Researcher: The target is the multi-ubiquitin domain-containing protein from Domibacillus epiphyticus: MITLTKNKDLNLTVVNIEEHSKEGKPVPKHNVNYKFRVDKIMVVSETRFLTGRNILIKAGLVPPDNYRLDMKLKGGSTRKIELDEEVDFATPGLERFLTLPLDQTEGTCNGTIA

The starting antibody Fv, numbered sequentially along its heavy (H:) and light (L:) chains, is: VH: EVQLVESGGGLIQPGGSLRLSCAASGFAYLDLYRSWVRQAPGKGLEWVSVIGDKDETAYADSVKGRFTISRDNSKNTLYLQMSSLRAEDTAVYYCARNYKDLLLYWGQGTMVTVSS VL: DIQMTQSPFTLSASVGDRVTITCRASQSIDEDLNWYQQKPGKAPKLLIYAALLLASGVPSRFSGSESGTDFTLTISSLQPEDFATYYCQQYYSYPYTFGQGTKVEIK

Predicted starting complex, target first:
Amino acid sequence: MITLTKNKDLNLTVVNIEEHSKEGKPVPKHNVNYKFRVDKIMVVSETRFLTGRNILIKAGLVPPDNYRLDMKLKGGSTRKIELDEEVDFATPGLERFLTLPLDQTEGTCNGTIA
Amino acid sequence: EVQLVESGGGLIQPGGSLRLSCAASGFAYLDLYRSWVRQAPGKGLEWVSVIGDKDETAYADSVKGRFTISRDNSKNTLYLQMSSLRAEDTAVYYCARNYKDLLLYWGQGTMVTVSS
Amino acid sequence: DIQMTQSPFTLSASVGDRVTITCRASQSIDEDLNWYQQKPGKAPKLLIYAALLLASGVPSRFSGSESGTDFTLTISSLQPEDFATYYCQQYYSYPYTFGQGTKVEIK
């Protein structure tokens, strides 16, 4: 099996999604890294697409099943993101992500507390 | 079910000291941030203090140097050590379990009265 | 410190009325603002977080909006259980601060 190695794309431009959306500039679809906020935490993605699950994991919110994720769009609207839904960081107007824990009982109703 | 129960309130003279406790139960998947918020009779809410999961703390200016927030994770209990109490510290004291900066779960409060 | 100025202080309304409460921040706070409901003798309850998002279990008649440093809580059709005091609270930076409160009373 090939040893998995980190891609040496550390020189790629890092695009701040929120800054681009607020300036009305399109986010590049290729050859960039994507920087965005989850609550107050800055996260960098080396891929254009992540699931809601993986956005939460990258923000340190584990297990992701305990959290709700929403995106905020330019103009003050929000949209809930499902855990298995892919999010395109080049979505026009995407500004930031916001989280809330699910009800404590929701996390425990499906199994034993670990 | 999740519960937060404050205790330790009472009548105390100015200059006195008092320790409030907040016992938590039923929580499974929240981070460890915990807060005190107070409400003087007939008045609004005032944030008092927070302690984080690495014991980082913050205080309102009105209580800095006089109040100390602490926790005992083995007892799942939050404390507020109050000293040099003043009449303006008279309030119902609520504990809260935070999700980050959101005061999501609240106790029912304990009354502290500072009066001669 | 960030000052939160809430208005009105008291509001009289009837069941079914549309109710609007405003809160102004003394500086930009992004959307880092919560709304809480408090009934007499009870602890506050989170209604809205991030200025815009309903907390779990909050009825859809509640909504939040933002414009610059102005924030609004709206109840589209007031119900008997909505007579309470409402507080905004910024969490942009320590110390966190609350508005003075708006008591919604039966007309």

Modeller: All structures and binding effects here are computed predictions, not experimental measurements.

Researcher: Take Y to F at position H:29, L to I at H:103 and L to F at L:52. H:Y29 grazes the target, H:L103 has no steady contact, and L:L52 rests against target K72, G76 and T78. Suppose these mutations were present. Would the antibody become a poorer binder?

Modeller: Yes, a far poorer one is predicted, so the start remains the running best. No reliable pose emerges, leaving no way to assign blame among the three.

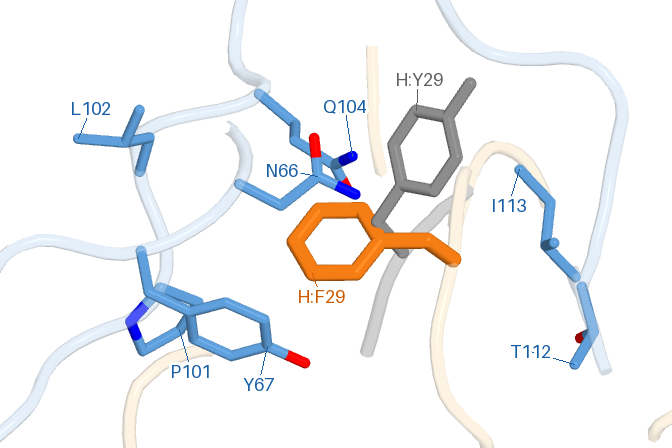
Y to F at H:29 near target N66, Y67 and Q104, with the old side chain gray, the new one orange and target residues blue. Here and below, any dashes link polar atoms that lie close in one sampled model; the text counts only contacts that most of the models share.

Researcher: H:D31 has no steady partner on the target. Does D to Y at position H:31 weaken binding?

Modeller: No, it strengthens predicted binding and is carried forward. The tyrosine lies against target P101. Aromatic rings pair well with proline, so the added nonpolar contact probably explains the gain.

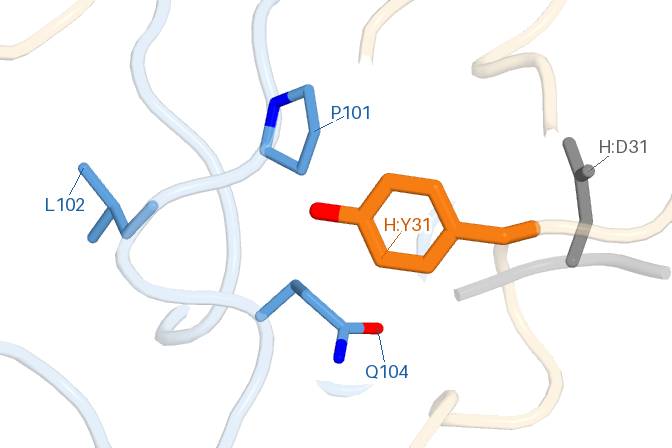
D to Y at H:31, with target P101, L102 and Q104.

Researcher: Consider Y to D at position H:99, E to D at L:31 and D to E at L:32. H:Y99 contacts target Y67, L100 and P101 and hydrogen-bonds to T99. Both acids form salt bridges with target R96, and L:E31 also with K72. Does this variant bind less well than the running best?

Modeller: Yes, far less well in the prediction, which finds no convincing placement. Losing the ring and altering the acids' reach could each contribute.

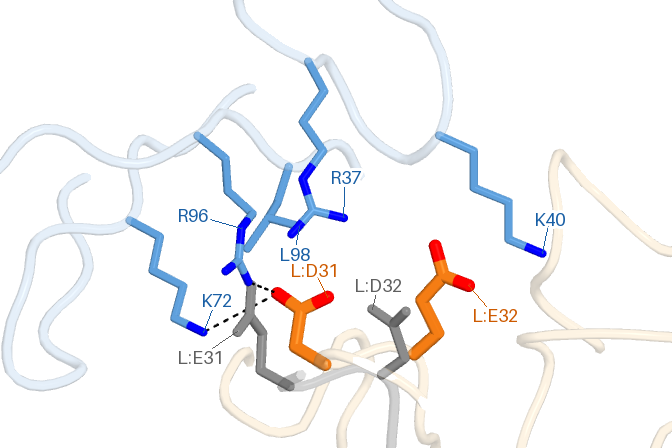
E to D at L:31 and D to E at L:32, with target K40, K72 and R96.

Researcher: L:D32 pairs with target R96, and the backbone of L:Y92 hydrogen-bonds to target K40. Explain whether D to S at position L:32 with Y to W at L:92 gains or loses affinity.

Modeller: It loses much of its predicted affinity, and its pose is uncertain. Serine cannot keep the salt bridge and tryptophan adds bulk, but their effects are not separated.

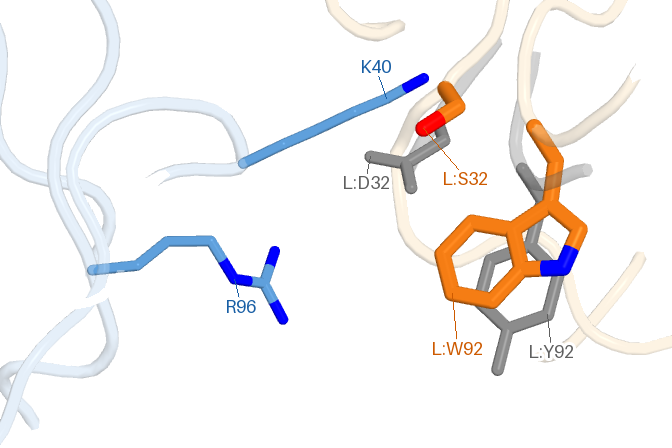
D to S at L:32 and Y to W at L:92, with target K40 and R96.

Researcher: Suppose L to I at position L:52 were present alone, replacing the leucine against target K72, G76 and T78. Would this be a poorer binder?

Modeller: Yes, a much poorer one is expected, with no dependable pose. Isoleucine branches closer to the backbone and may fit badly in these particular surroundings, though no contacts are available to confirm that.

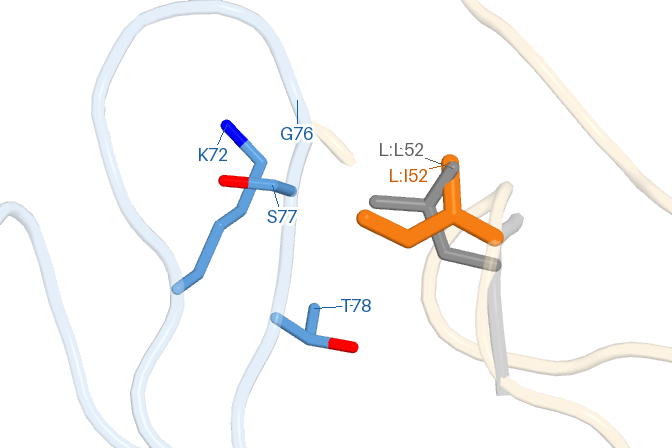
L to I at L:52, with target K72, G76 and T78.

Researcher: Framework residue L:Y49 leans on target L100. Does Y to V at position L:49 weaken binding?

Modeller: Yes, it is predicted to. Valine only brushes target L100, probably because it is too short. L:L53 picks up that contact and the L:L54 backbone bonds to target R68, but L:E31 stops packing against target R96. The tyrosine stays.

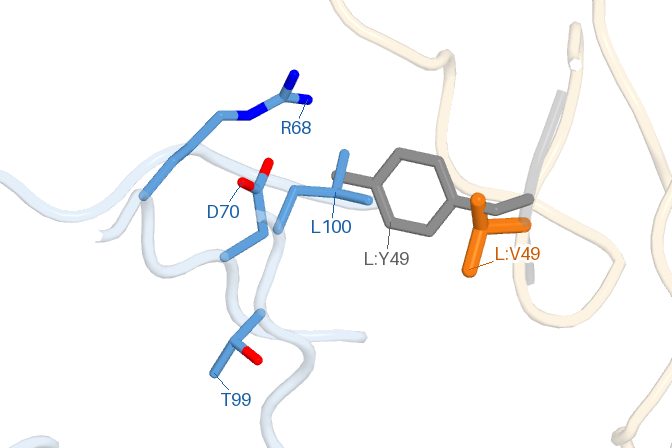
Y to V at L:49, with target R68, T99 and L100.

Researcher: Take Y to P at position H:29, currently without steady contact, and L to H at L:52, which touches target K72, G76 and T78. Does this variant bind less well than the running best?

Modeller: Yes, far less well as modelled, and it cannot be placed reliably. Proline may distort the heavy-chain loop, or polar histidine may be a poor substitute for leucine.

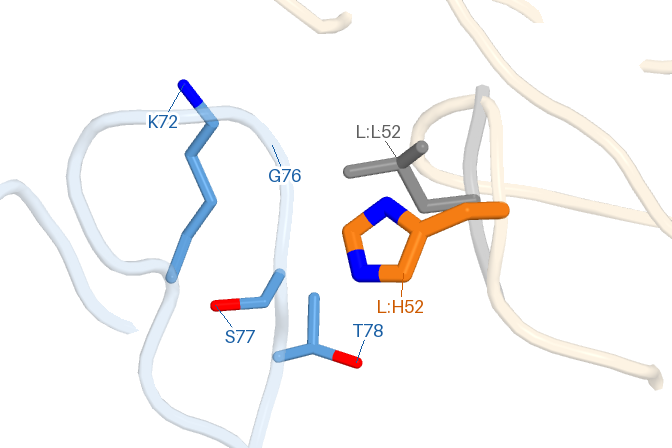
L to H at L:52, overlaid on the earlier design's pose, with target K72, G76 and T78.

Researcher: H:L30 sits against target Y67 and P101, while L:Y91 bonds through its backbone to target K40. Explain whether L to A at position H:30 with Y to D at L:91 gains or loses affinity.

Modeller: It gains predicted affinity, and both mutations are kept. H:A30 has no steady contact, while L:D91 retains the backbone bond and adds a salt bridge to target K40. The pose shifts: L:D32 trades target R96 for K40, and L:Y49 reaches target D39 and L98. Gathering acids around the lysine plausibly helps, although the alanine may matter too.

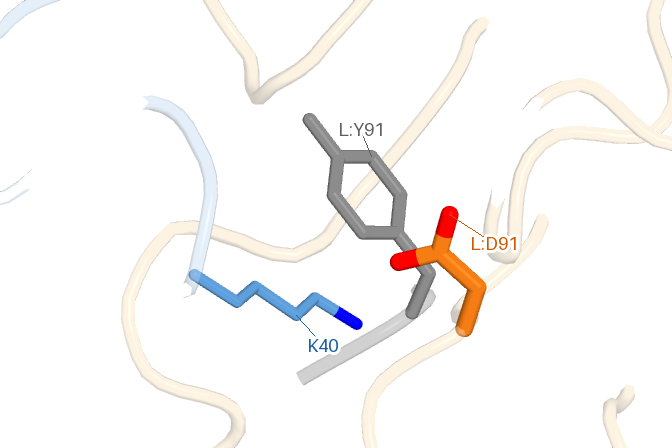
Y to D at L:91, with target K40.

Researcher: L:D91 now holds target K40 by both backbone and charge. Does D to N at position L:91 weaken binding?

Modeller: Yes, predicted binding falls sharply. The backbone bond survives, but the salt bridge goes, and in a shifted pose L:Y49 loses target D39 and L98. Asparagine is nearly the same size as aspartate but neutral, which points to the charge as important.

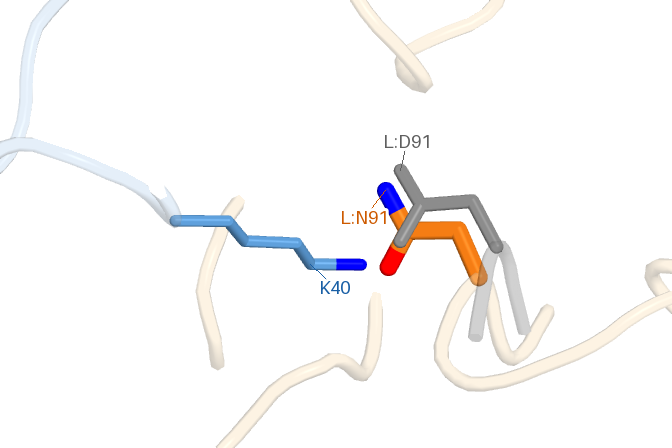
D to N at L:91, with target K40.

Researcher: Consider K to Y at position H:100, E to R at L:31 and L to I at L:53. H:K100 pairs with target D39. L:E31 bridges target R37, K72 and R96, near acidic E18 and E95. L:L53 covers target D70, T78, L98 and L100. Does this variant bind less well?

Modeller: Yes, far less well by prediction, with no trustworthy pose. Arginine among three basic residues could be repelled, but the other mutations may share responsibility.

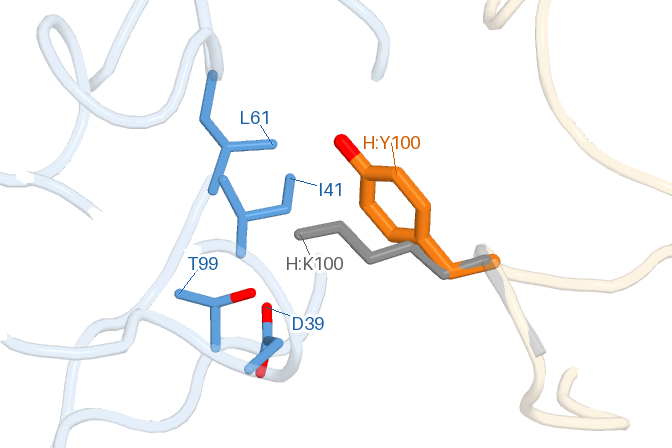
K to Y at H:100, overlaid on the earlier design's pose, with target D39, I41 and L61.

Researcher: H:Y29 now contacts target N110, and H:L102 skims target L100. Explain whether Y to F at position H:29 with L to T at H:102 gains or loses affinity.

Modeller: It loses computed affinity. H:F29 only grazes target N66, Y67 and P101, and H:T102 has no steady partner. As the pose shifts, L:E31 and L:D32 regain contacts with target R96, but L:Y49 loses target D39 and L98, and L:L53 loses target L100. That exchange may be unfavorable.

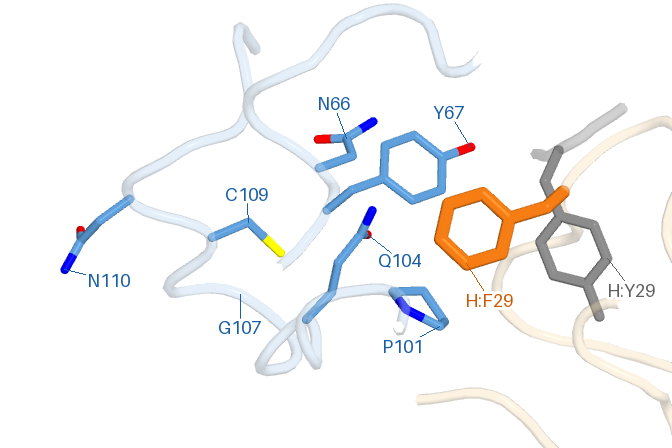
Y to F at H:29, with target N66, Y67, P101 and N110.

Researcher: Suppose Y to N at position H:31, L to I at H:104 and E to Y at L:31 were present. H:Y31 currently lacks steady contact, H:L104 touches target P101, and L:E31 bridges target R37, K72 and R96. Would this be a poorer binder?

Modeller: Yes, a far poorer one is predicted. H:N31 stays unengaged and H:I104 keeps target P101. In a shifted pose, L:Y31 lies against target K72 and R96 without salt bridges. The missing charge is a likely cause, though it is not isolated.

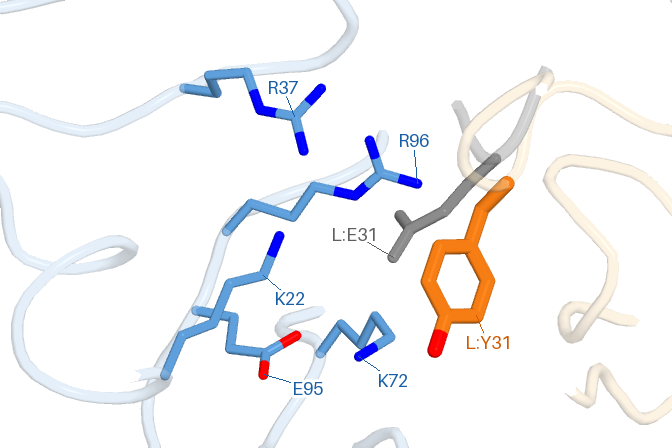
E to Y at L:31, with target R37, K72 and R96.

Researcher: Take Y to F at position H:29, L to I at L:52 and L to M at L:53. On the target, H:Y29 touches N110, L:L52 touches K72 and G76, and L:L53 touches D70, T78, L98 and L100. Does this combination weaken binding?

Modeller: No, it strengthens modelled binding, and all three are carried forward. H:F29 has no steady contact, L:I52 keeps both partners, and L:M53 keeps all but target L100. The pose shifts so that L:E31 pairs with target K22, and L:Y49 bonds to the backbone of target T99 instead of to D39. Isoleucine alone was damaging earlier, so flexible methionine or the altered pose may accommodate it.

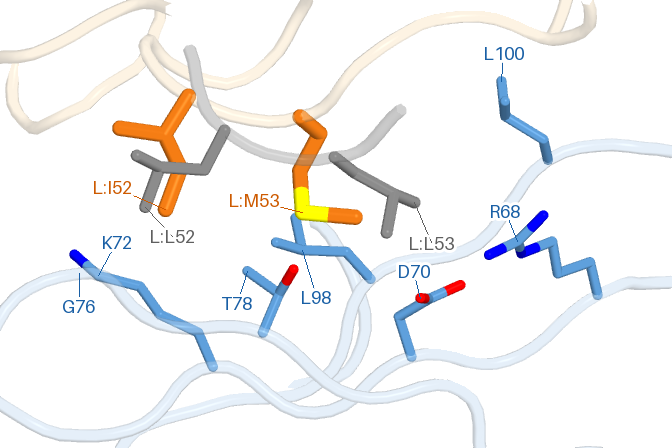
L to M at L:53 and L to I at L:52, with target D70, K72, G76, T78 and L98.

Researcher: L:Y92 now only brushes target K40. Does the variant with Y to H at position L:92 bind less well than the running best?

Modeller: No, about as well in the prediction, and the tyrosine stays. Histidine touches target K40 just as lightly, suggesting that neither ring contributes much.

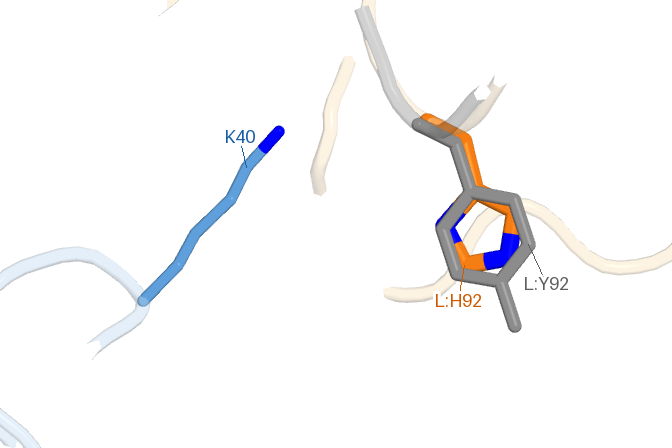
Y to H at L:92, with target K40.

Researcher: H:K100 and H:D101 pack and form salt bridges with target D39 and K40, respectively. Explain whether K to M at position H:100 with D to S at H:101 gains or loses affinity.

Modeller: It gains predicted affinity and becomes the running best. H:M100 lies against target D39 and I41, and H:S101 hydrogen-bonds to target K40. With a shift in pose, H:Y31 reaches target I41 and the A59 backbone, and the H:A30 backbone bonds to target Y67. The new packing and hydrogen bonds seem to outweigh two salt bridges, which often yield little when exposed to water.

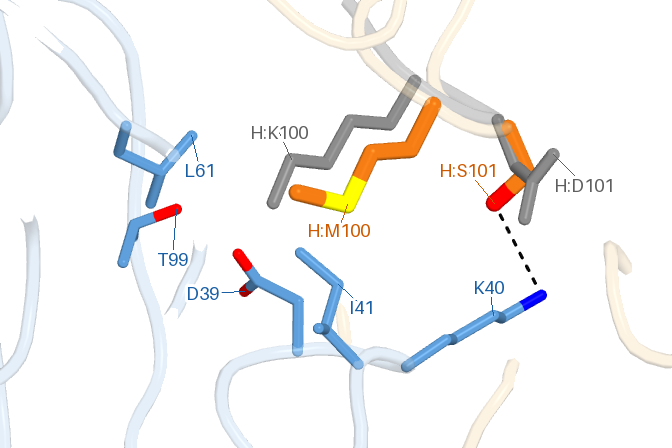
K to M at H:100 and D to S at H:101, with target D39, K40 and I41.

Researcher: H:Y99 nestles among target L61, Y67, L100 and P101 and hydrogen-bonds to T99. Suppose Y to W at position H:99 were present. Would this be a poorer binder?

Modeller: Yes, a much poorer one is expected. Tryptophan keeps those contacts and even adds a bond to the target T99 backbone. However, L:Y49 loses its own bond there, and H:A30 loses its bond to target Y67. The larger ring may disturb its neighbors, though the contacts hardly explain so large a drop.

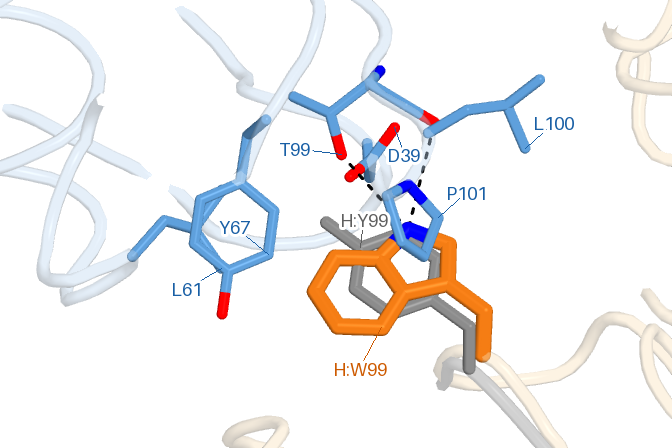
Y to W at H:99, with target L61, Y67, T99, L100 and P101.

Researcher: Consider A to S at position H:30, K to D at H:54 and Y to H at H:99. The H:A30 backbone bonds to target Y67, H:K54 has no steady contact, and H:Y99 occupies that same niche. Does this weaken binding?

Modeller: Yes, it does in the prediction. H:S30 and H:D54 have no steady partners, while H:H99 keeps most of tyrosine's but loses target L61. The pose shifts, and H:F29 and H:Y31 also lose contacts. Loosening of that loop may explain the loss, but no single mutation can be blamed.

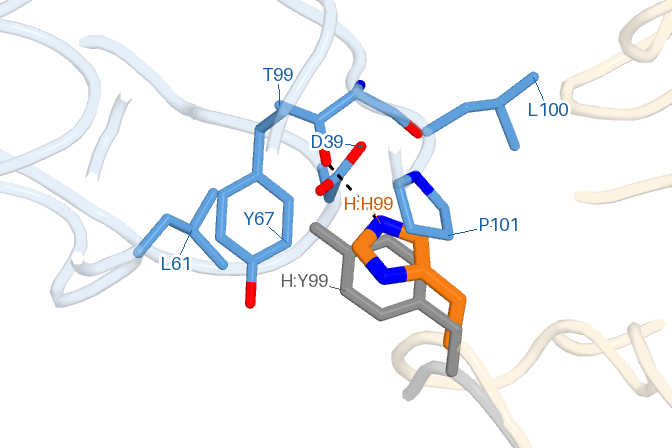
Y to H at H:99, with target L61, Y67, T99, L100 and P101.

Researcher: H:L102 skims target L100, and L:I52 rests on target K72. Does the variant with L to H at position H:102 and I to D at L:52 bind less well than the running best?

Modeller: Yes, far less well as computed. The antibody adopts a different pose in which neither new residue has steady contact. Aspartate forms no salt bridge with target K72, so nonpolar packing may be what that spot needs, though the histidine could also contribute.

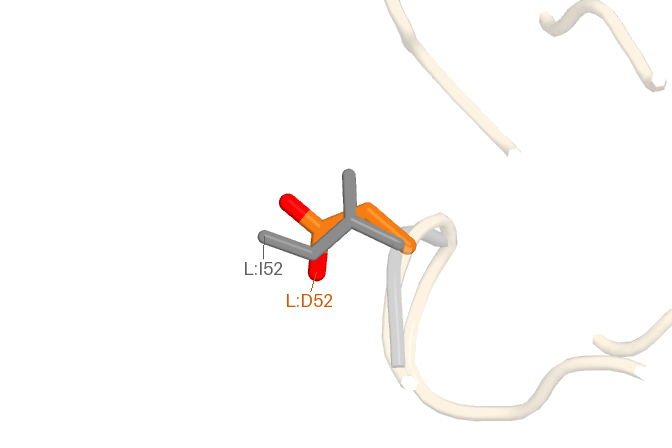
I to D at L:52, with the old binder overlaid on the new pose and no target residue near enough to draw.

Researcher: Which design is best overall?

Modeller: The one carrying H:F29, H:A30, H:Y31, H:M100, H:S101, L:I52, L:M53 and L:D91. Its interface is confidently modelled, and it is predicted to bind far better than the start: VH: EVQLVESGGGLIQPGGSLRLSCAASGFAFAYLYRSWVRQAPGKGLEWVSVIGDKDETAYADSVKGRFTISRDNSKNTLYLQMSSLRAEDTAVYYCARNYMSLLLYWGQGTMVTVSS VL: DIQMTQSPFTLSASVGDRVTITCRASQSIDEDLNWYQQKPGKAPKLLIYAAIMLASGVPSRFSGSESGTDFTLTISSLQPEDFATYYCQQDYSYPYTFGQGTKVEIK

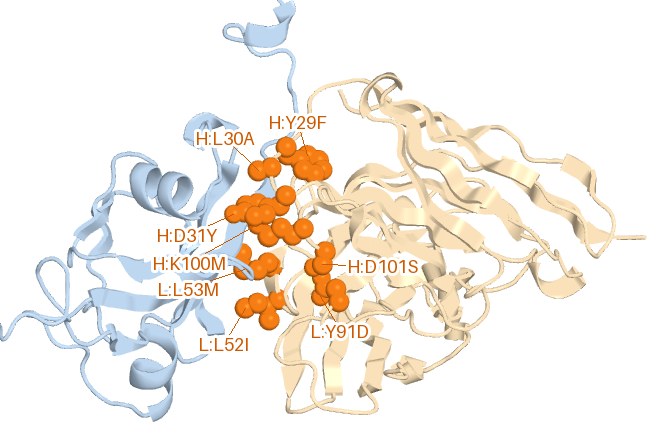
The whole final complex, with the target pale blue, the binder pale orange and side chains that differ from the start as orange spheres.

Researcher: What does this target want from a binder?

Modeller: The predictions favor aromatic and nonpolar heavy-chain residues over target I41, L61, Y67, L100 and P101. Tyrosine at H:99 is central, supported by H:F29, H:Y31, H:M100 and H:L104, with small residues at H:30 and H:101 supplying hydrogen bonds.

On the light chain, they favor acids facing the target's basic residues: L:D30 at R37, L:E31 at K72 and R96, and L:D32 and L:D91 around K40, although L:D91 keeps only its backbone bond in the final pose. They also favor tyrosine at L:49 against target L100, and nonpolar, nonaromatic side chains at L:52 and L:53, whose best shapes seem to depend on their surroundings.

They argue against tryptophan at H:99, valine at L:49 and neutralizing L:D91. Less certainly, since those mutations came in combinations, they disfavor removing the acids at L:31 and L:32 or placing a ring or a charge at L:52.